Biochemist: We have a 78-residue minibinder against a retrotransposon gag domain-containing protein from Oryza meyeriana var. granulata.

The target sequence, possibly a single domain, is: MRMMMQQLQNQQQQPPPQLQGPVHALPPQSKMFEFLRTKPPIFKGLDTPLDAEDWMRTMECKLEITQCTDREKVRFTVQQLEGAALDWYENLKGGLDDPEALTFEEFRTAF

The starting binder is: NKKKKKRKKQLNVIIAFIIRRIAWYEYAIVRVLENIESGSGGGKSDEYWKKQFKRLKKALKRYKEALKKLKEAVKKLQ

Backbone model:
């Protein structure tokens, strides 16, 4: 959490430079397939807080290996949510005026 | 400013979710302490529960620090 985890800090707000510019032009499907090949786990939200924390750490590693942008990180993480965890995200999204402006750091901090 | 109001609202939503998560961690800590005191933690050792306790307290401190920083960020948008 804290180590990788100063989630609102510059480290998380600095994706690889290549991903900021050229990746905006890349089709999202190719990055999504790269992420899915890491076999990211599903999270249903019935676990303890520490299990949720361990799940998020696994997701972070897989998102970084595939060099996901901040928006991709939120989108791909949400794809792995089911059940109560998906309900949690829908509740969060419903409270936001602009869900597309939600950073991965903000998402993870609220998770 | 319209952008500041929108950002402030977003941060306040996130703050509300962190407060709920803090409560979840506090509840989990109580449950872990009960398992340590009773000695019957569902077939798990005392060492297991003490490790869970330490992890929970560390995470709770981190979320409380995040909450403080977010509240300060909201004040700066005034």
């Amino acid at each position: 959490m804290r180590m990788m985890m100063q989630q609102l800090q510059n480290q998380q707000q600095q994706p690889p430079p290549q991903l900021q510019g050229p990746v905006h032009a890349l089709p999202p499907q190719s990055k999504m397939f790269e992420f899915l090949r890491t076999k990211p786990p599903i999270f249903k939200g019935l676990d303890t807080p520490l299990d949720a924390e361990d799940w998020m750490r696994t997701m972070e590693c897989k998102l970084e290996i595939t060099q996901c942008t901040d928006r991709e990180k939120v989108r791909f993480t949400v794809q792995q949510l089911e059940g109560a965890a998906l309900d949690w995200y829908e509740n969060l999204k419903g409270g936001l005026d602009d869900p597309e402006a939600l950073t991965f750091e903000e998402f993870r901090t609220a998770f | 400013n319209k952008k500041k109001k929108k950002r402030k609202k977003q941060l306040n939503v996130i703050i509300a979710f962190i407060i709920r998560r803090i409560a979840w961690y506090e509840y989990a800590i109580v449950r872990v302490l009960e398992n340590i005191e009773s000695g019957s933690g569902g077939g798990k050792s005392d060492e297991y529960w003490k490790k869970q306790f330490k992890r929970l307290k560390k995470a709770l401190k981190r979320y409380k620090e995040a909450l403080k920083k977010l509240k300060e960020a909201v004040k700066k948008l005034q």

How does it sit?

Structural biologist: It uses two helices. On the first, F17 nestles against target W88, N91, L92 and A110, while W24, Y25 and A28 gather around target P49. R21 hydrogen-bonds to the backbone of target F111, and K6, R7 and K9 pair with acidic target residues. The second helix covers target L50, with R55 and R62 forming salt bridges to target D54 and E53. These structures, and every change in binding, are predictions rather than measurements.

Biochemist: What does K9R/K58R do to the binder?

Structural biologist: It is predicted to be neutral, so the start remains the running best. On the first helix, arginine preserves K9's positive charge and salt bridge to target D97, though the packing there goes. Position 58, on the second, makes no lasting contact either way.

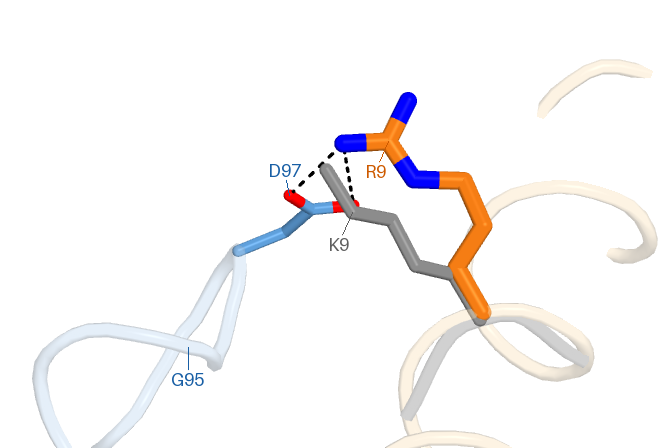
K9R near target G95 and D97, with the old side chain gray, the new one orange and target residues blue. Throughout, dashed lines are the polar contacts of just the one model drawn; the discussion ignores those that don't recur across predictions.

Biochemist: And Q52R/L56V, on the second helix?

Structural biologist: That is expected to hurt. Both positions still touch target L50, and new backbone hydrogen bonds appear elsewhere, but binder A28 and R21 stop packing against target P49 and F111. The fit may shift unfavorably.

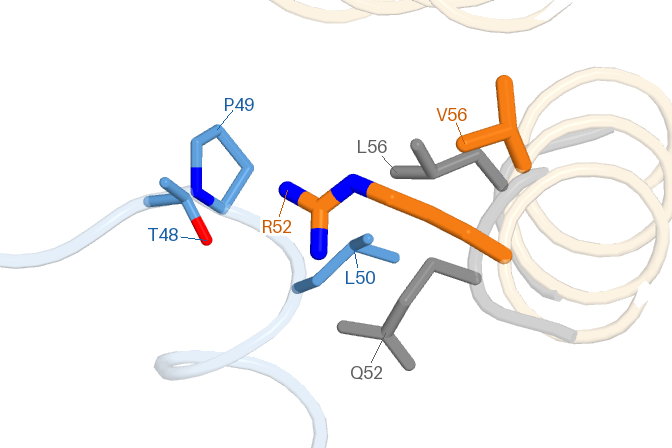
Q52R/L56V with target T48, P49 and L50.

Biochemist: What about A59K/L70A, farther along that helix?

Structural biologist: A large predicted loss. Originally A59 only grazes target E53, and L70 target T109. The variant cannot be placed reliably, and such faint contacts do not explain why.

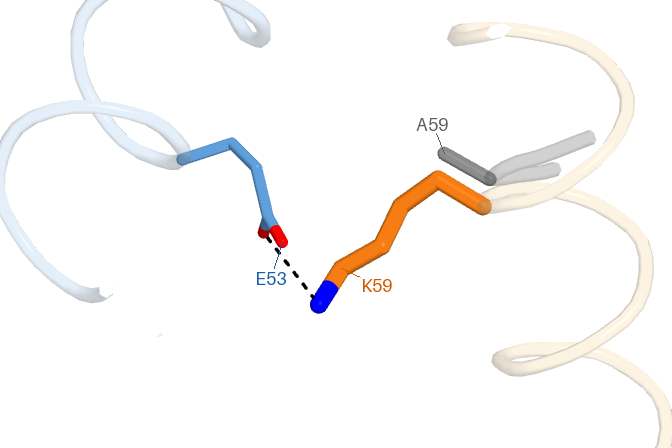
A59K beside target E53.

Biochemist: How does I18V/K51N fare?

Structural biologist: It is predicted to boost binding greatly and becomes the running best. The smaller valine still rests against target T109 from the first helix, position 51 on the second has no regular partner before or after, and binder L56 now reaches target P49. The helices may settle more snugly, but neither substitution can take the credit alone.

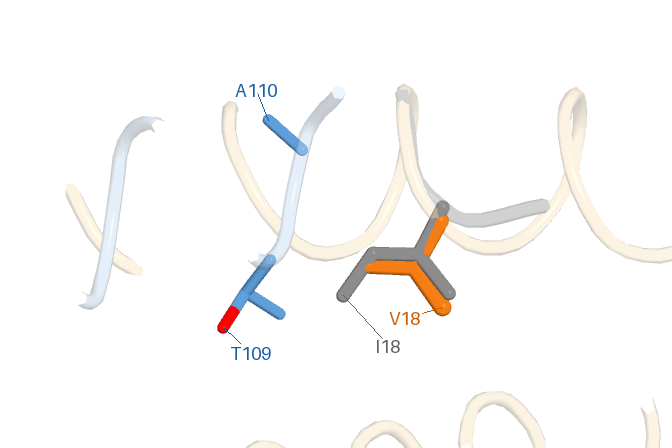
I18V with target T109 and A110.

Biochemist: Suppose R55E reverses a charge on the second helix.

Structural biologist: That is predicted to be deleterious. Glutamate still lies against target L50 and removes the like-charge approach to target R57, but it forfeits the salt bridge to target D54. The bridge apparently matters more.

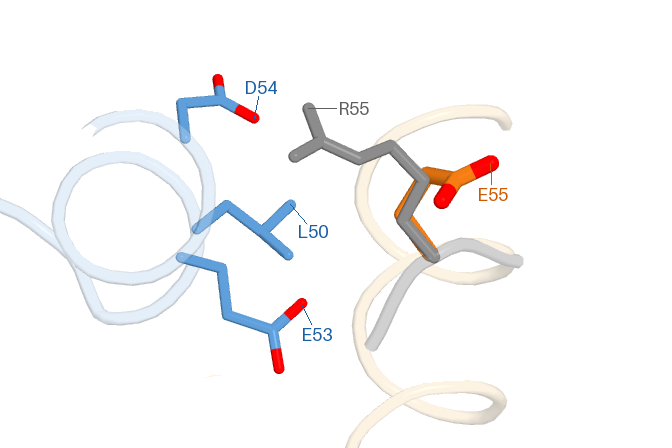
R55E with target L50, E53 and D54.

Biochemist: And Y25I, on the first helix?

Structural biologist: It is expected to help, and joins the running best. Both side chains pack against target P49, so the contacts alone give no explanation. Perhaps a compact, wholly nonpolar group suits the proline ring better than a bulky phenol.

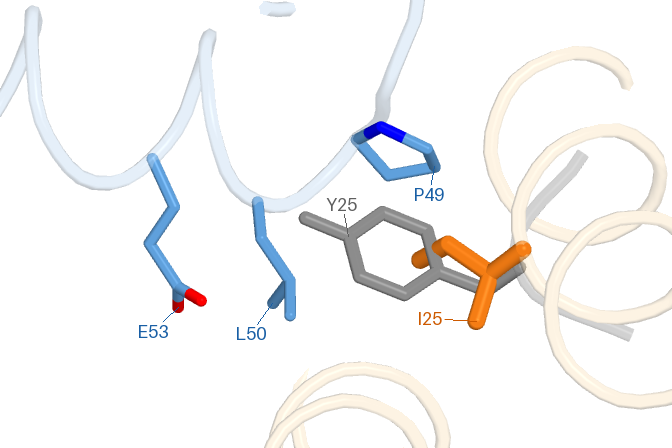
Y25I with target P49, L50 and E53.

Biochemist: What happens with R21S, one turn earlier?

Structural biologist: It is predicted to diminish binding sharply, leaving no dependable pose. Arginine both leans on target F111 and hydrogen-bonds to its backbone. Serine is probably too short for either job.

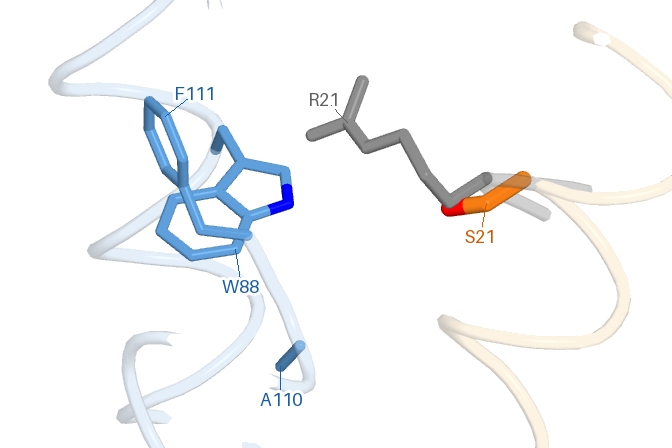
R21S, overlaid on the earlier design's pose, with target W88, A110 and F111.

Biochemist: What does A59L do?

Structural biologist: It is predicted to be neutral and is not kept. Where alanine just brushes target E53, leucine packs against both E53 and P49. However, binder R62 now sits near the likewise positive target R57, which may offset the extra packing.

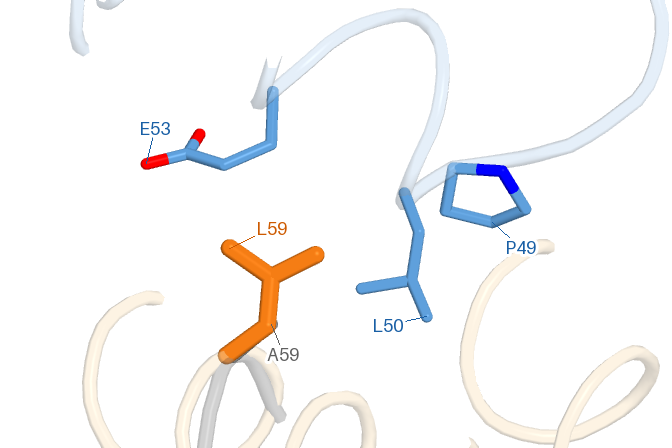
A59L with target P49, L50 and E53.

Biochemist: And K9Y/F17L, both on the first helix?

Structural biologist: That is expected to hurt badly, and no trustworthy pose emerges. Tyrosine lacks the charge that pairs K9 with target D97, and leucine may underfill the hollow F17 occupies among target W88, N91, L92 and A110. Either could be responsible.

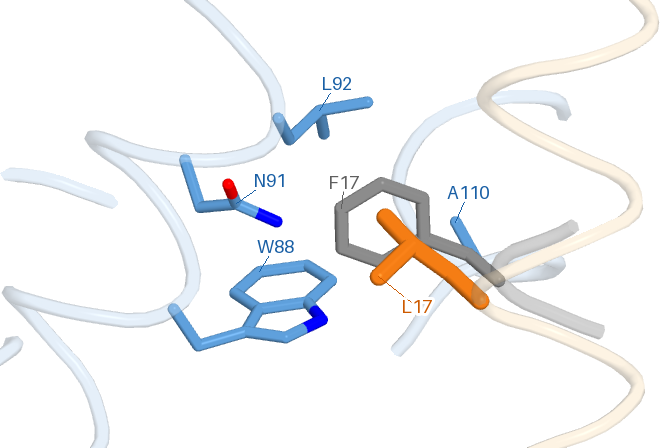
F17L with target W88, N91, L92 and A110.

Biochemist: What about K9I/R55E?

Structural biologist: A predicted loss. The salt bridges to target D97 and D54 both vanish, with isoleucine scarcely reaching D97. Binder Y63 also loses the packing it has by now acquired against target F111. Since R55E is unfavorable alone, K9I's share is unclear.

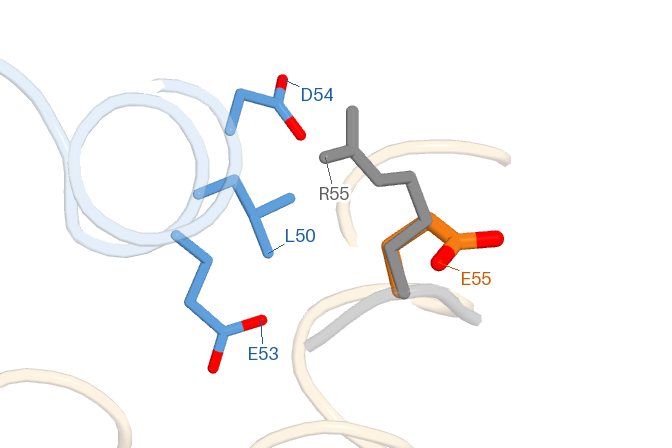
R55E with target L50, E53 and D54.

Biochemist: How about W24A/L56A, one on each helix?

Structural biologist: The pair is predicted to be strongly deleterious. W24 spreads across target T48, P49 and A52, whereas alanine hardly reaches P49. Position 56 retains target L50 but loses P49, and binder Y63 stops packing on target F111. A new hydrogen bond from binder R55 to target L50's backbone apparently cannot replace that much nonpolar contact.

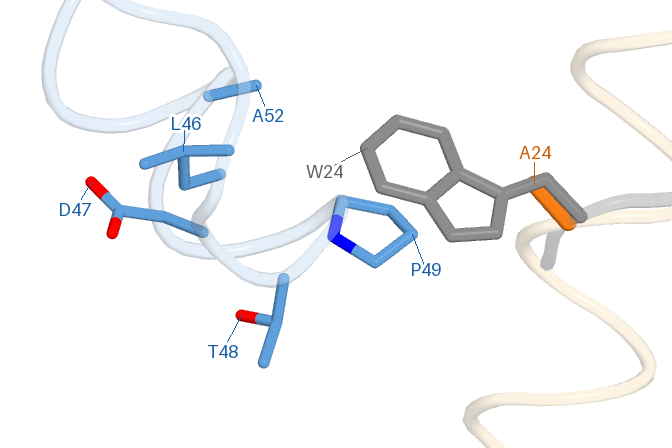
W24A with target L46, D47, T48, P49 and A52.

Biochemist: And A28I/L56M?

Structural biologist: It is predicted to diminish binding. Both positions still touch target P49, methionine keeps target L50, and binder I14 even gains target A110. Crowding around the proline is possible, but the contacts do not show a cause.

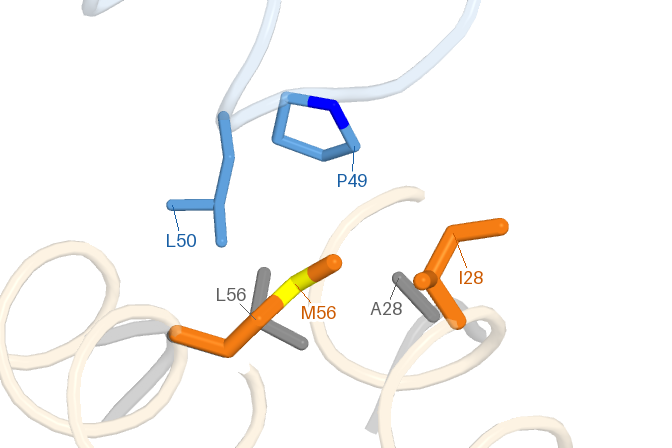
A28I/L56M with target P49 and L50.

Biochemist: What comes of R55K/L56Q?

Structural biologist: A large predicted loss. Both still touch target L50, but the polar glutamine gives up target P49, and lysine makes no salt bridge to target D54 despite its charge. Arginine's longer reach may matter here.

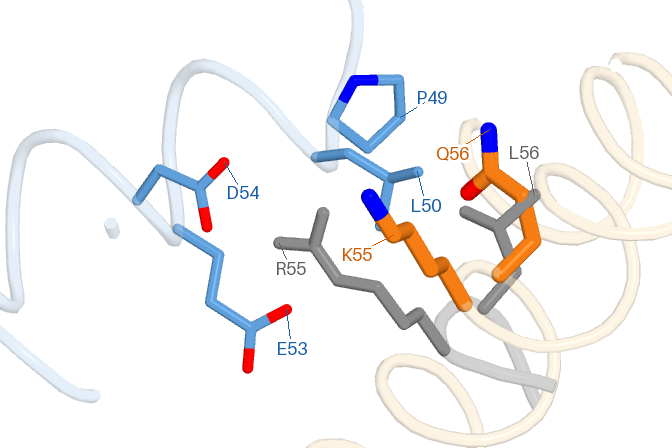
R55K/L56Q with target P49, L50, E53 and D54.

Biochemist: And W24L/Y63F?

Structural biologist: That is expected to hurt considerably. Leucine only skims target P49, losing tryptophan's contact with target T48 and A52. On the second helix, phenylalanine still packs against target F111 but lacks the hydroxyl for tyrosine's hydrogen bond to that backbone. Both changes plausibly contribute.

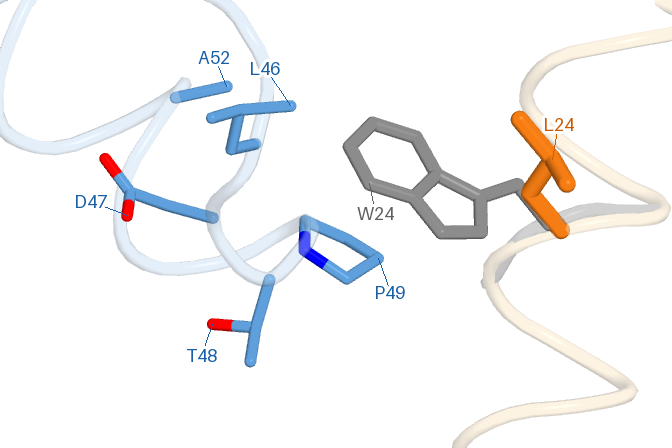
W24L with target L46, D47, T48, P49 and A52.

Biochemist: What does I14N do on the first helix?

Structural biologist: It is predicted to diminish binding severely, and the pose becomes uncertain. Isoleucine lies against target E106, whose side chain has a nonpolar stem beneath its charge. A polar asparagine probably fits poorly there, and may also destabilize the helix.

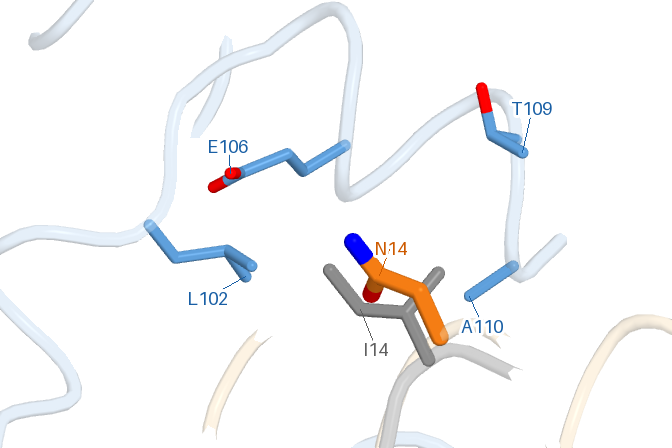
I14N, overlaid on the earlier design's pose, with target L102, E106, T109 and A110.

Biochemist: How does Q10V/L56F turn out?

Structural biologist: It is predicted to be highly deleterious. On the first helix, valine keeps Q10's contact with target L96 but cannot hydrogen-bond to target E106. Phenylalanine retains target P49 and L50, and binder I14 gains target A110. The missing hydrogen bond is a suspect, as is the ring's bulk.

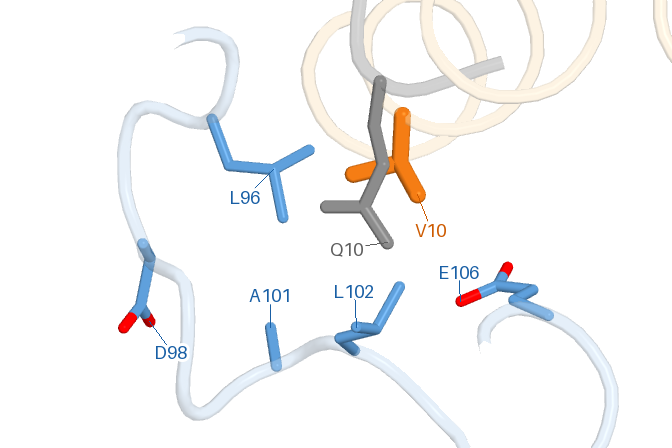
Q10V with target L96, D98, A101, L102 and E106.

Biochemist: And R62M, on the second helix?

Structural biologist: It is expected to hurt. Uncharged methionine loses the salt bridge to target E53 and finds no stable partner. Binder R55 picks up E53, apparently without fully compensating, and binder Y63 loses its packing against target F111.

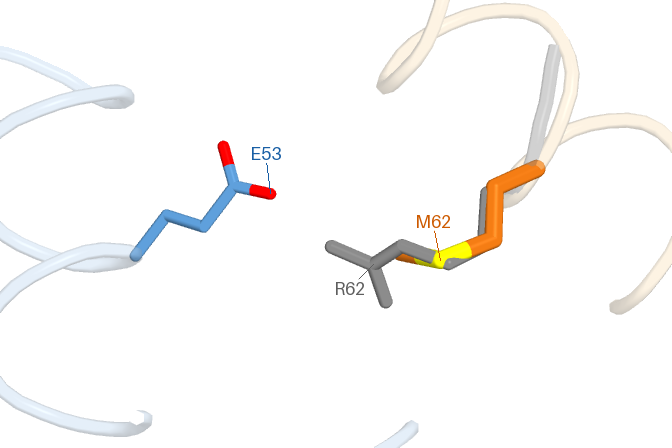
R62M beside target E53.

Biochemist: What about L11E/I25V, on the first helix?

Structural biologist: A large predicted loss. L11 has only a glancing contact with target E106, but glutamate brings a negative charge close to it, probably causing repulsion. Valine still touches target P49, perhaps less fully, and binder I14 gains target A110. The two substitutions' effects cannot be separated.

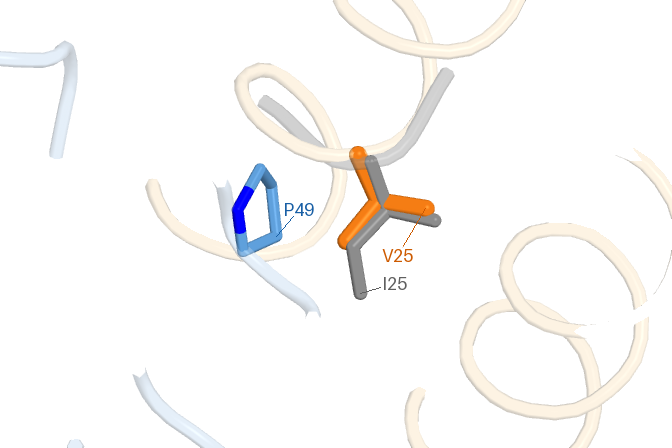
I25V beside target P49.

Biochemist: And L56S/Y63K, on the second?

Structural biologist: A predicted gain, making this the running best. Serine loses target P49 and keeps only a light touch on target L50. Lysine trades tyrosine's contacts with target F111 for hydrogen bonds to the backbone of target R108 and T109. An amino group suits exposed carbonyls near a helix end, so these bonds may outweigh the lost packing, although neither substitution appears alone.

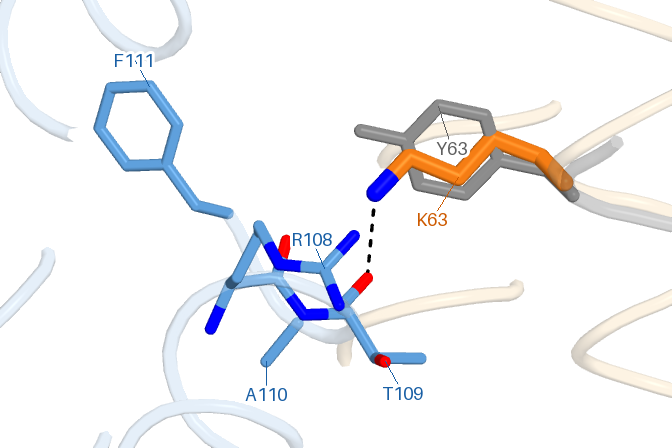
Y63K with target R108, T109, A110 and F111.

Biochemist: Which design is best overall?

Structural biologist: That one, carrying I18V/Y25I/K51N/L56S/Y63K. Its interface is modelled with confidence, and it is predicted to bind far better than the start.

Its sequence is: NKKKKKRKKQLNVIIAFVIRRIAWIEYAIVRVLENIESGSGGGKSDEYWKNQFKRSKKALKRKKEALKKLKEAVKKLQ

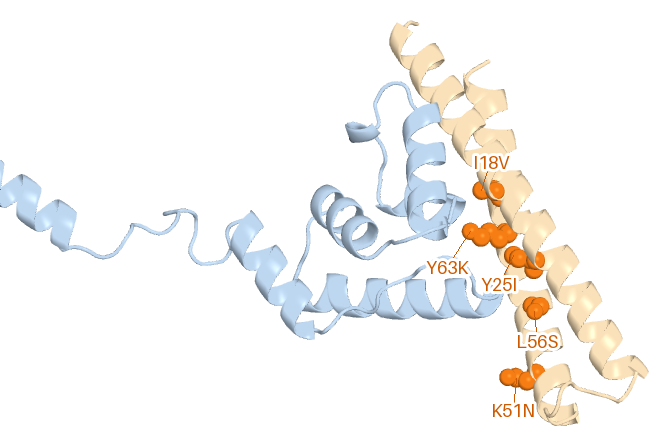
The final complex, with the target pale blue, the binder pale orange and side chains differing from the start as orange spheres.

Biochemist: So what does this target want from a binder?

Structural biologist: The predictions favor a nonpolar stripe along the binder's first helix: isoleucine at 14 against target E106 and A110, phenylalanine at 17 by target W88, and tryptophan at 24 with isoleucine at 25 around target P49. The aromatic preferences are less certain, coming only from paired substitutions, as are those for valine at 18 and alanine at 28.

Around that stripe they favor long polar side chains on the binder: arginine at 21 for the backbone of target F111, and at 55 and 62 for target D54 and E53. More tentatively, they favor a positive charge at 9 for target D97, glutamine at 10 for target E106, and lysine at 63 for the backbone of target R108 and T109. Binder position 56 can be small, at least alongside that lysine.

They argue against shortening binder R21, making I14 polar, stripping the charge from R62, or placing acidic side chains near target D54 and probably E106. Extra bulk at binder positions 28, 56 and 59 brings no predicted benefit in these variants.